An arginine on a helix, with a lysine beside it, marks the binding site on this target, a type I restriction modification DNA specificity domain-containing protein from Vibrionaceae. All structures and binding effects described here were model predictions, not experimental findings.

Target sequence: MKAIEKKLKRIVTRYVPYNFRSRIEVSATGVRVIQPKDIKDEQIQWESVITTELSSKKEPEYLQDGDLLILSRGLKQQVFVYESDKSNQKTICSNMYHHYRVSNAEVNPHYLAFVLSHHGRIKNQIEVGAKASIGVKVYSRETIEDLIIPIPAKKEQDTIVALHDNIKQQQQHYQELMDSNQAMLSSIASQLTK

Starting antibody Fv: VH: QVQLQESGPGLVEPSGTLSLTCAVSGGAITDNYFYTWVRQTPGTGLEWIGEIDYDGDTYYNPSLKSRVTISVDKSKNQFSLKLSSVIAADTAAYYCARVVQGPLYIDYWGQGTLVTVSS VL: DIQMTQSPSSLSASVGDRVSITCRASQNINGWLNWYQQKPGKAPKLLINAATYLGSGVPSRVSGSGSGTDFTLTISSLQSEDFATYYCQQPYLDHPTFGQGTKVEIK

Co-folded model of the target and the binder:
Amino acid sequence: MKAIEKKLKRIVTRYVPYNFRSRIEVSATGVRVIQPKDIKDEQIQWESVITTELSSKKEPEYLQDGDLLILSRGLKQQVFVYESDKSNQKTICSNMYHHYRVSNAEVNPHYLAFVLSHHGRIKNQIEVGAKASIGVKVYSRETIEDLIIPIPAKKEQDTIVALHDNIKQQQQHYQELMDSNQAMLSSIASQLTK
Amino acid sequence: QVQLQESGPGLVEPSGTLSLTCAVSGGAITDNYFYTWVRQTPGTGLEWIGEIDYDGDTYYNPSLKSRVTISVDKSKNQFSLKLSSVIAADTAAYYCARVVQGPLYIDYWGQGTLVTVSS
Amino acid sequence: DIQMTQSPSSLSASVGDRVSITCRASQNINGWLNWYQQKPGKAPKLLINAATYLGSGVPSRVSGSGSGTDFTLTISSLQSEDFATYYCQQPYLDHPTFGQGTKVEIK
């Protein structure tokens, strides 16, 4: 399986996130804002996502299905693909993210997320390029955009994504069984000690 | 809409330097795009010369690399082409253009300017 | 360099005809192929990205197909505004390269 390699900056389009000049205020109306607190296991926890009013007259770039979001600073790297809940409610990401869009049918955004999360050489490039700051690492736009990404044929990308999804599903089933077993042990123990 | 406009001398002496400027309007050259030069000779197809990305890094056609320089002037919202040591084969219509990285296509072209290398 | 070879170099057709233009890459470029249309005295315009994806404002009578090394641009019912020169371009390997062009003329 031979794949041509390209810099990430050549295969995605970057969008600059909306710049909040002050703390994000919760509002009953406006747009939803995805923040790092809203992401668990690469999935958006929609119930924690707040809505806020934007002060700028310019329309921001709203998230679309398939957009790639990469945490710019934190304890460790986070990458996920935006998938809407189909509510049609306008959504943006916070400036804690690098926001990229794949507009080419030859590139699967879930494949990119997989490679950024699991490819050993690429993970090493990210970590070597990360800058330490007080209590966190900084993953600069330049480090991320200069990553050299293998781009196989679309079918091969889709196969890898399908395999990754199957493995994650299997891991979740095992975790559910483990949690169930632990709850049983705790219940048994509680009965012995009263 | 974004518009690109080439300017520069239409006639260059052999061994001289071809120098063109592309003015970008309707958008900032510092936006999330690459900018490129492409030339077209009469009776032949199109030839990619090189490009400059939004970080200022340049990429050149290997056949021209030793003679070509692409640069940007952010304050004037312009980018430029210099091709040194020109020969008759460098006679062509020169286009500046904008590249949408990601899908990797050109979405806006200039009108083109003919540059003749005459002895 | 990746060579892009178009066929035919020119063709004559009437309004309403179905026309097809082929483009062959000297190496596998997967689906990374663009098609451009150029009318006399004007700059090229994008028609097709990634072999099959229509550009903005491109009519549905225009379509693209192929992958690997062999690609086809098809116009299902030729209109008067379709008489132009068509170029394929690969942006994928090394540096971008263009085909030599195919001129579509009114019969």

The prefixes H: and L: denote the antibody's heavy and light chains, each numbered sequentially; unprefixed residues belong to the target. Each round altered the working design, the best one so far.

## Round 1: H:Thr30

Predicted binding with asparagine in place of H:Thr30 was far weaker. This CDR-H1 threonine had made no steady contact with the target, so contacts did not explain why the variant lacked a reliable pose.

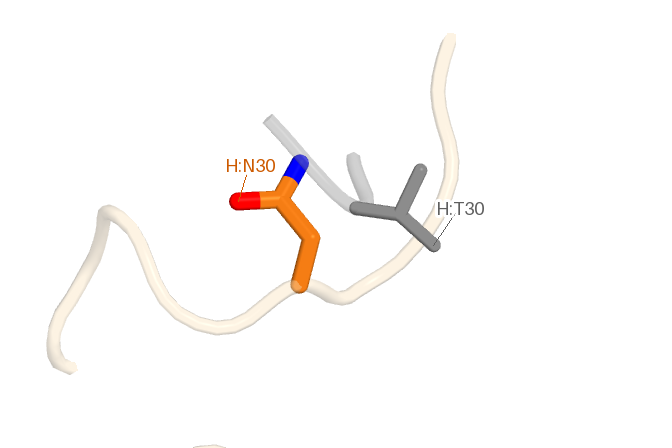
Asparagine in place of H:Thr30, with the old side chain gray, the new one orange and no target residue (blue in other close-ups) near enough to draw. The close-ups each come from a single predicted structure, whose polar contacts are dashed; the text counts only contacts that most of the models share.

## Round 2: H:Asn32, H:Phe34 and H:Asp55

With serine in place of H:Asn32, tryptophan in place of H:Phe34 and tyrosine in place of H:Asp55, modelled affinity sank sharply. The asparagine had hydrogen-bonded to the Arg14 backbone, the phenylalanine had rested against Lys9 and Arg10, and the aspartate had paired with Lys9 and Arg141. No dependable complex emerged, and no single change could be blamed.

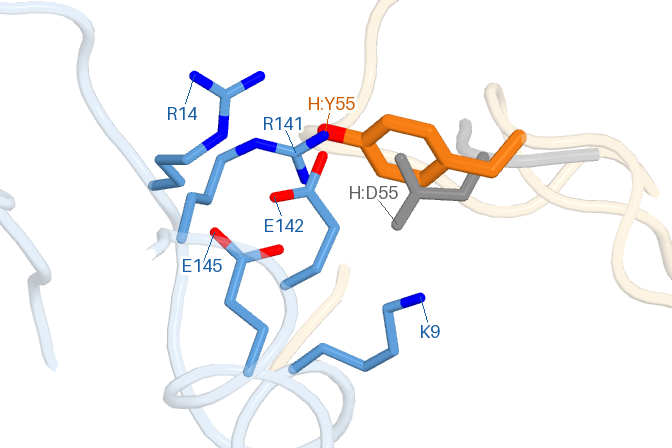
Tyrosine in place of H:Asp55, laid onto the earlier pose near Lys9, Arg141 and Glu145.

## Round 3: H:Gln101, H:Pro103 and L:Leu93

Given arginine in place of H:Gln101, tyrosine in place of H:Pro103 and phenylalanine in place of L:Leu93, the antibody was expected to bind more strongly. In CDR-H3, the glutamine had lain against Arg10, whereas the arginine hydrogen-bonded to the backbone of Lys9 and Val12 and formed a salt bridge with Glu145. The tyrosine bonded to Ser103, replacing proline's backbone bond to Asn104, and the phenylalanine covered Ile4 as leucine had. All three changes entered the working design, their separate contributions unresolved.

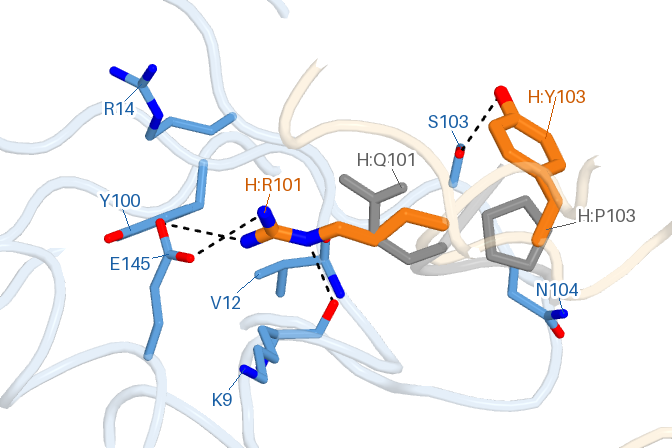
Arginine in place of H:Gln101 and tyrosine in place of H:Pro103, with Lys9, Val12, Ser103 and Glu145.

## Round 4: H:Glu51

Tyrosine was tried in place of H:Glu51, and computed affinity worsened greatly. The CDR-H2 glutamate had formed a salt bridge with Arg10. A bulky, neutral ring could not supply that countercharge, which may explain why the variant found no convincing pose.

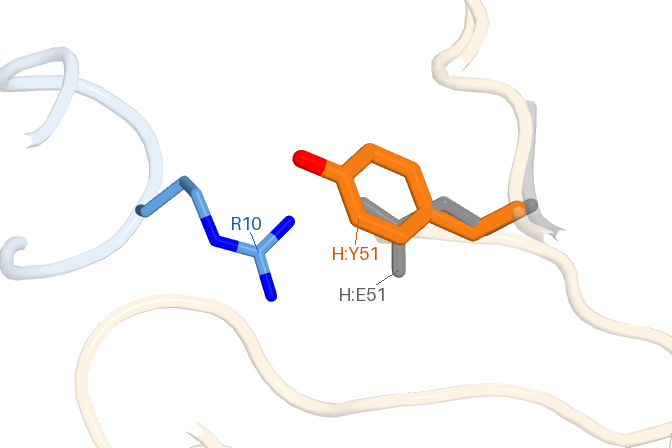
Tyrosine in place of H:Glu51, laid onto the earlier pose beside Arg10.

## Round 5: H:Arg101

The model ranked methionine in place of H:Arg101 far below the working design. Methionine is long and flexible, but it could neither donate hydrogen bonds to the target backbone nor pair with Glu145. That loss probably accounted for the uncertain pose.

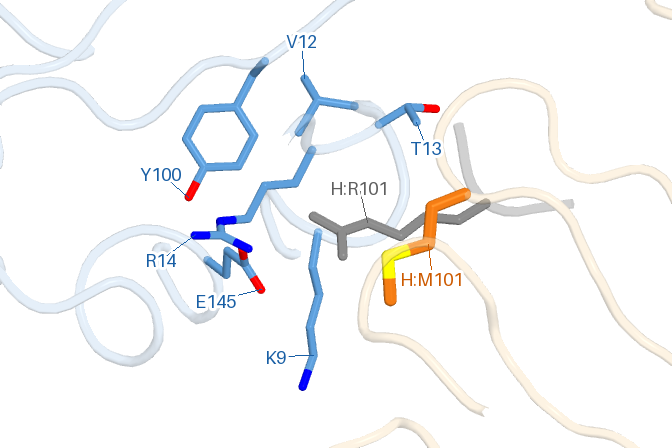
Methionine in place of H:Arg101, with Lys9, Val12 and Glu145.

## Round 6: H:Arg101

With tyrosine in place of H:Arg101, the antibody was predicted to bind much more loosely, and its placement was unreliable. A hydroxyl on a rigid ring apparently could not reproduce arginine's bonds to Lys9, Val12 and Glu145.

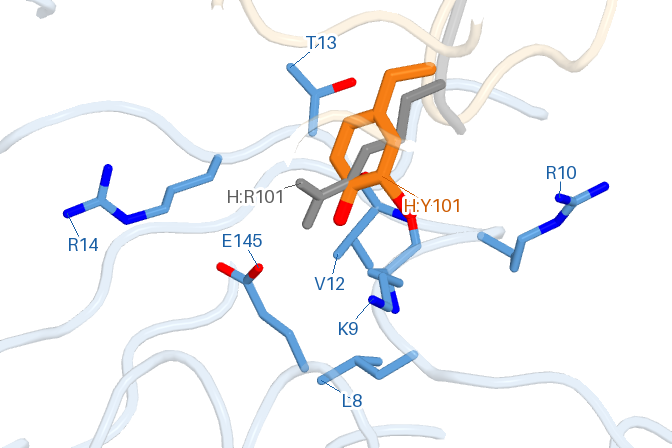
Tyrosine in place of H:Arg101, with Lys9, Arg10, Val12 and Glu145.

## Round 7: L:Pro91

Predicted binding with isoleucine in place of L:Pro91 was far stronger. The CDR-L3 proline had only grazed Arg10, while the isoleucine made a backbone hydrogen bond to Lys6. Nearby, L:Trp32 settled against Lys6, and H:Gly102 gained a backbone bond to Asn104. Removing proline's constraint may have let the loops seat better, and the change was kept.

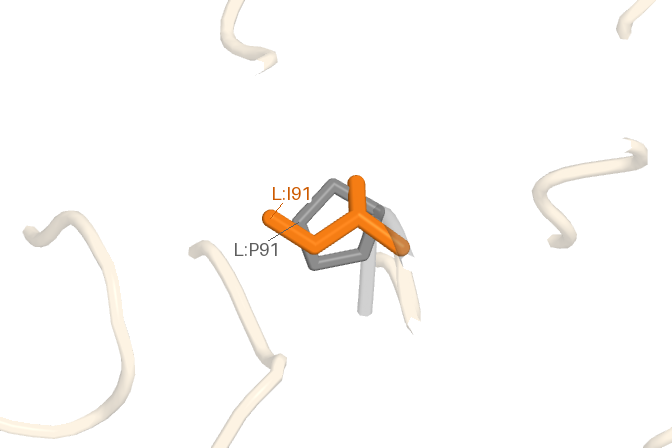
Isoleucine in place of L:Pro91, with no target residue near enough to draw.

## Round 8: H:Asp31, H:Arg101 and L:Asn30

With glutamine in place of both H:Asp31 and H:Arg101, and lysine in place of L:Asn30, modelled affinity fell below that of the working design. The aspartate's salt bridges to Arg14 and Arg141 gave way to a hydrogen bond with Arg141. H:Gln101 still bonded to Val12 and Glu145, but without a charge, and the lysine lost asparagine's close fit against Ala153. H:Gly102 also let go of Arg10 and Asn104. Any of these losses could have contributed.

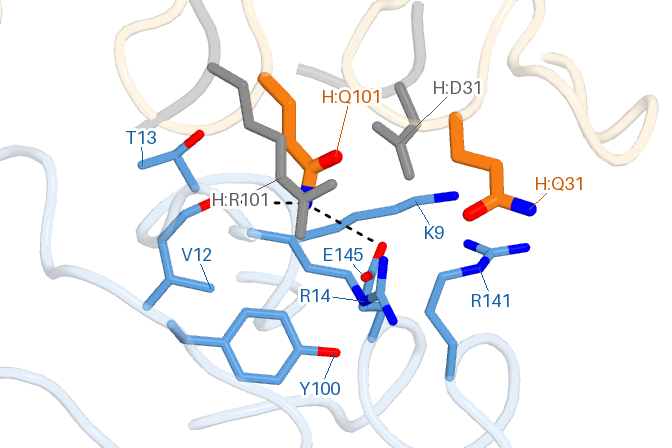
Glutamine in place of H:Arg101 and H:Asp31, with Val12, Arg14, Arg141 and Glu145.

## Round 9: H:Phe34

Given tyrosine in place of H:Phe34, the antibody was expected to bind less strongly. The CDR-H1 ring still lay against Arg10 and added a hydrogen bond to the Lys9 backbone, but L:Asp94 no longer packed against Arg10. The new bond perhaps failed to repay the cost of fitting a hydroxyl there.

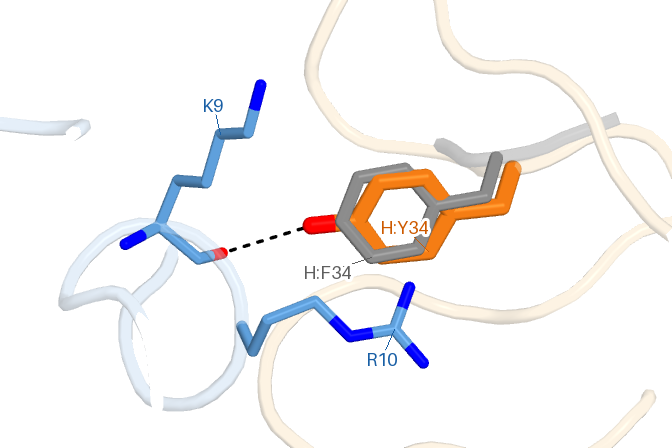
Tyrosine in place of H:Phe34, with Lys9 and Arg10.

## Round 10: H:Gly102

Aspartate was tried in place of H:Gly102, and computed affinity worsened greatly. The glycine had bonded through its backbone to Arg10 and Asn104. The variant had no trustworthy pose, suggesting that this close approach of CDR-H3 left little room for a side chain.

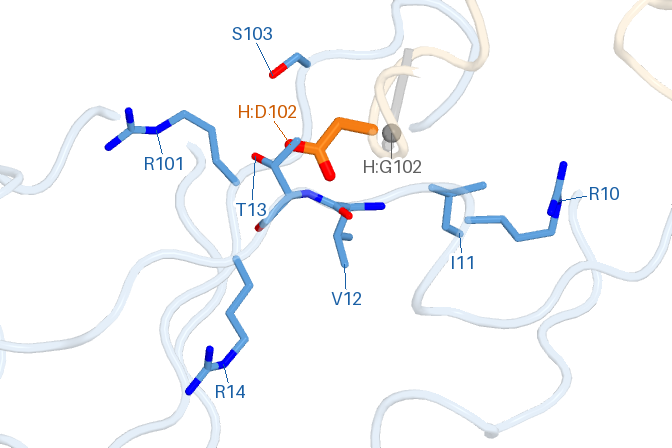
Aspartate in place of H:Gly102, laid onto the earlier pose near Arg10, Ile11, Val12 and Ser103.

## Round 11: L:Phe93

The model ranked leucine in place of L:Phe93 about level with the working design. The smaller side chain only brushed Ile4 and Lys6, so the ring's closer packing on Ile4 seemed to add little. Phenylalanine stayed.

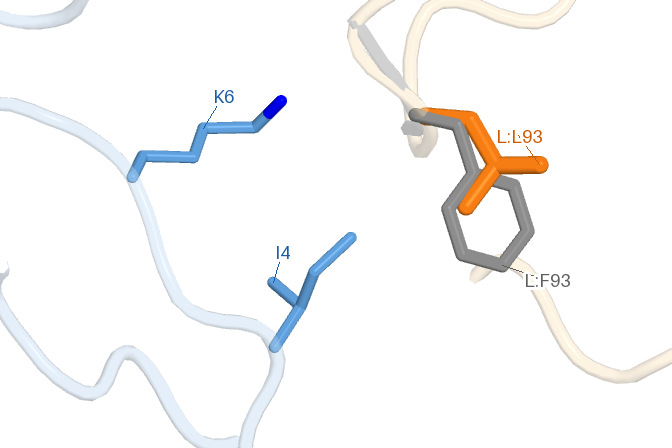
Leucine in place of L:Phe93, with Ile4 and Lys6.

## Round 12: H:Asp31

With tryptophan in place of H:Asp31, the antibody was predicted to bind about as before. Salt bridges to Arg14 and Arg141 were exchanged for packing against Arg14. Arginine can partner an aromatic ring as well as an acid, which may have evened the trade. Aspartate was retained.

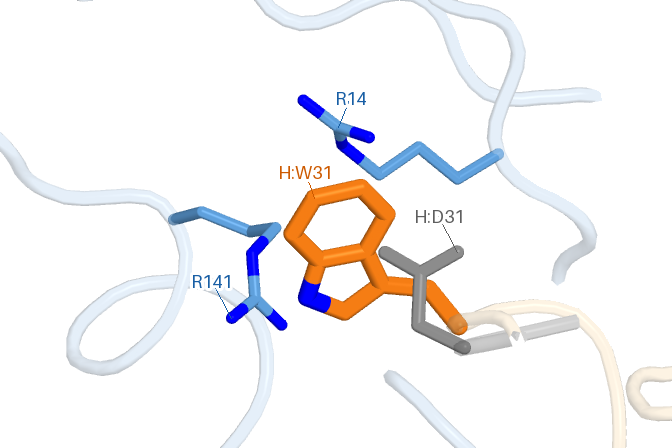
Tryptophan in place of H:Asp31, with Arg14 and Arg141.

## Round 13: L:Tyr92

Predicted binding with phenylalanine in place of L:Tyr92 was about the same. Both CDR-L3 residues lay against Ile4 and bonded to Lys6 through the backbone, so the hydroxyl appeared dispensable. The working design was unchanged.

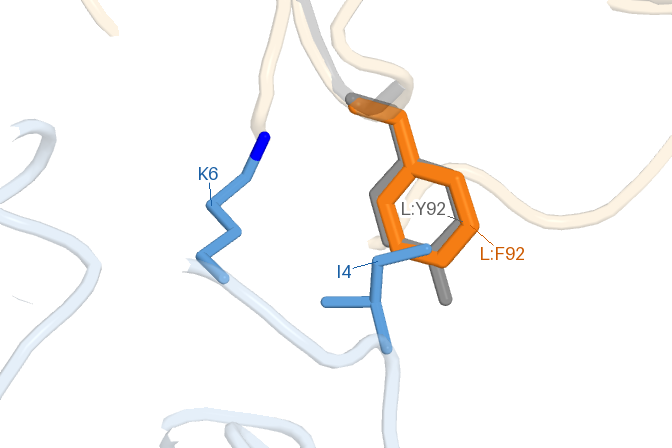
Phenylalanine in place of L:Tyr92, with Ile4 and Lys6.

## Round 14: H:Asn32

With arginine in place of H:Asn32, modelled affinity stayed roughly level. The asparagine had touched Thr13 and bonded to the Arg14 backbone; the longer arginine rested on Tyr15 instead, while H:Arg101 gained a backbone bond to Thr13. These exchanges seemingly balanced, and asparagine remained.

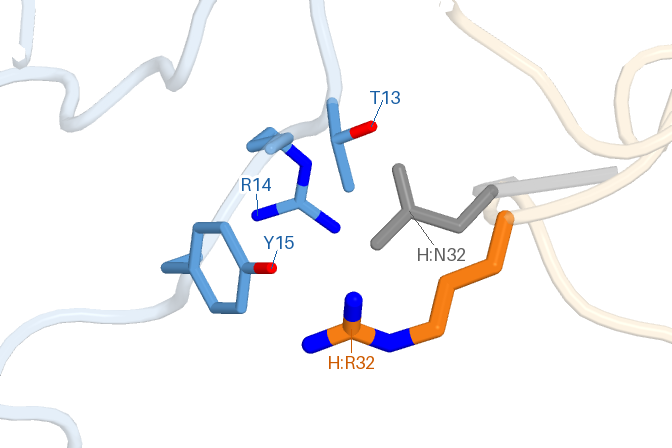
Arginine in place of H:Asn32, with Thr13, Arg14 and Tyr15.

## Round 15: H:Tyr103

Given proline in place of H:Tyr103, the antibody was expected to bind more strongly. The restored proline still packed against Ser103 but lacked tyrosine's hydrogen bond, and L:Ile91 lost its bond to Lys6. Contacts therefore did not explain the gain, though proline may have stiffened CDR-H3 in a useful shape. The change was carried forward. Together with round 11, it pointed to H:Arg101 as the likely source of the gain in round 3.

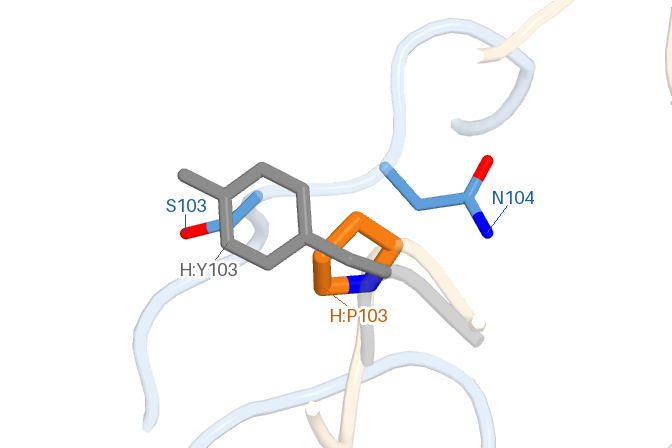
Proline in place of H:Tyr103, with Ser103 and Asn104.

## Round 16: H:Asn32, L:Trp32 and L:Ile91

Tryptophan was tried in place of H:Asn32, with aspartate in place of both L:Trp32 and L:Ile91, and computed affinity worsened greatly. No credible pose remained. The CDR-L1 tryptophan had spanned Lys6, Asn104, Glu106 and Val107, so a small acid near Glu106 was a plausible culprit, although the other changes could not be excluded.

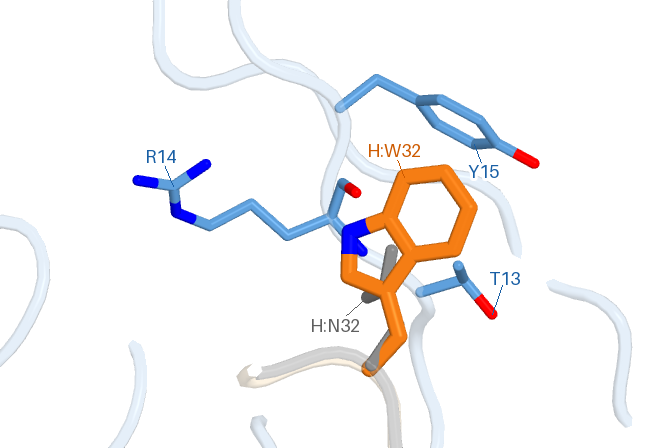
Tryptophan in place of H:Asn32, laid onto the earlier pose near Thr13, Arg14 and Tyr15.

## Round 17: H:Arg101, H:Pro103 and L:Gly31

The model ranked the combination of tyrosine in place of H:Arg101, aspartate in place of H:Pro103 and asparagine in place of L:Gly31 far below the working design. The proline had lain against Ser103, and the glycine's backbone had bonded to Glu106. Tyrosine alone had unsettled the pose in round 6, so the similar result here revealed little about the other changes.

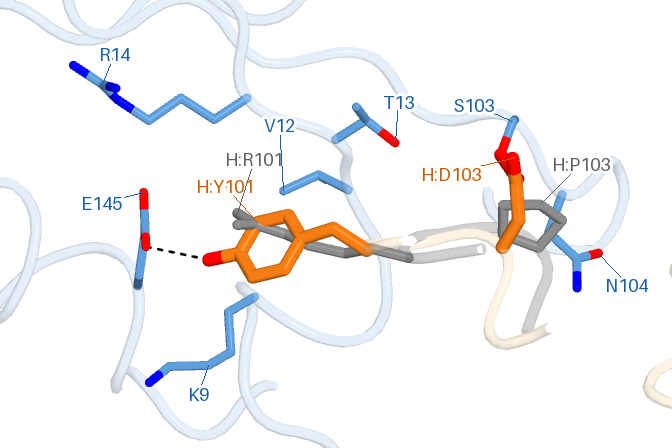
Tyrosine in place of H:Arg101 and aspartate in place of H:Pro103, with Lys9, Val12, Ser103 and Glu145.

## The design and its target

The best design came from round 15 and differed from the start at H:Arg101, L:Ile91 and L:Phe93. It was predicted to bind far better than the starting antibody, with a confidently modelled interface.

Final sequence: VH: QVQLQESGPGLVEPSGTLSLTCAVSGGAITDNYFYTWVRQTPGTGLEWIGEIDYDGDTYYNPSLKSRVTISVDKSKNQFSLKLSSVIAADTAAYYCARVVRGPLYIDYWGQGTLVTVSS VL: DIQMTQSPSSLSASVGDRVSITCRASQNINGWLNWYQQKPGKAPKLLINAATYLGSGVPSRVSGSGSGTDFTLTISSLQSEDFATYYCQQIYFDHPTFGQGTKVEIK

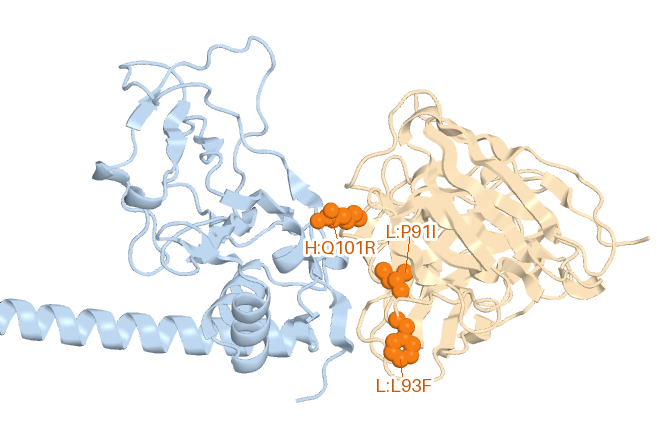
The final complex, with the target pale blue, the antibody pale orange and the side chains that differ from the start as orange spheres.

The predictions favored acids facing the target's basic residues: H:Glu51 and L:Asp94 at Arg10, H:Asp53 and H:Asp57 at Lys9, and H:Asp55 at Arg141, though only H:Glu51 was tested alone. They favored phenylalanine over tyrosine at H:34, against Arg10. In CDR-H3 they preferred arginine at H:101 to reach the target backbone and Glu145, followed by glycine and proline. In the light chain, isoleucine outperformed proline at L:91, while L:Trp32 covered Lys6 and the Asn104 loop, and aromatic L:92 lay against Ile4.

H:31, H:32, L:92 and L:93 each tolerated an alternative. The changes to avoid, by these predictions, were replacing the acid at H:51 with a ring, putting methionine or tyrosine at H:101, crowding H:Gly102, and exchanging H:Thr30 for asparagine despite its lack of steady contact.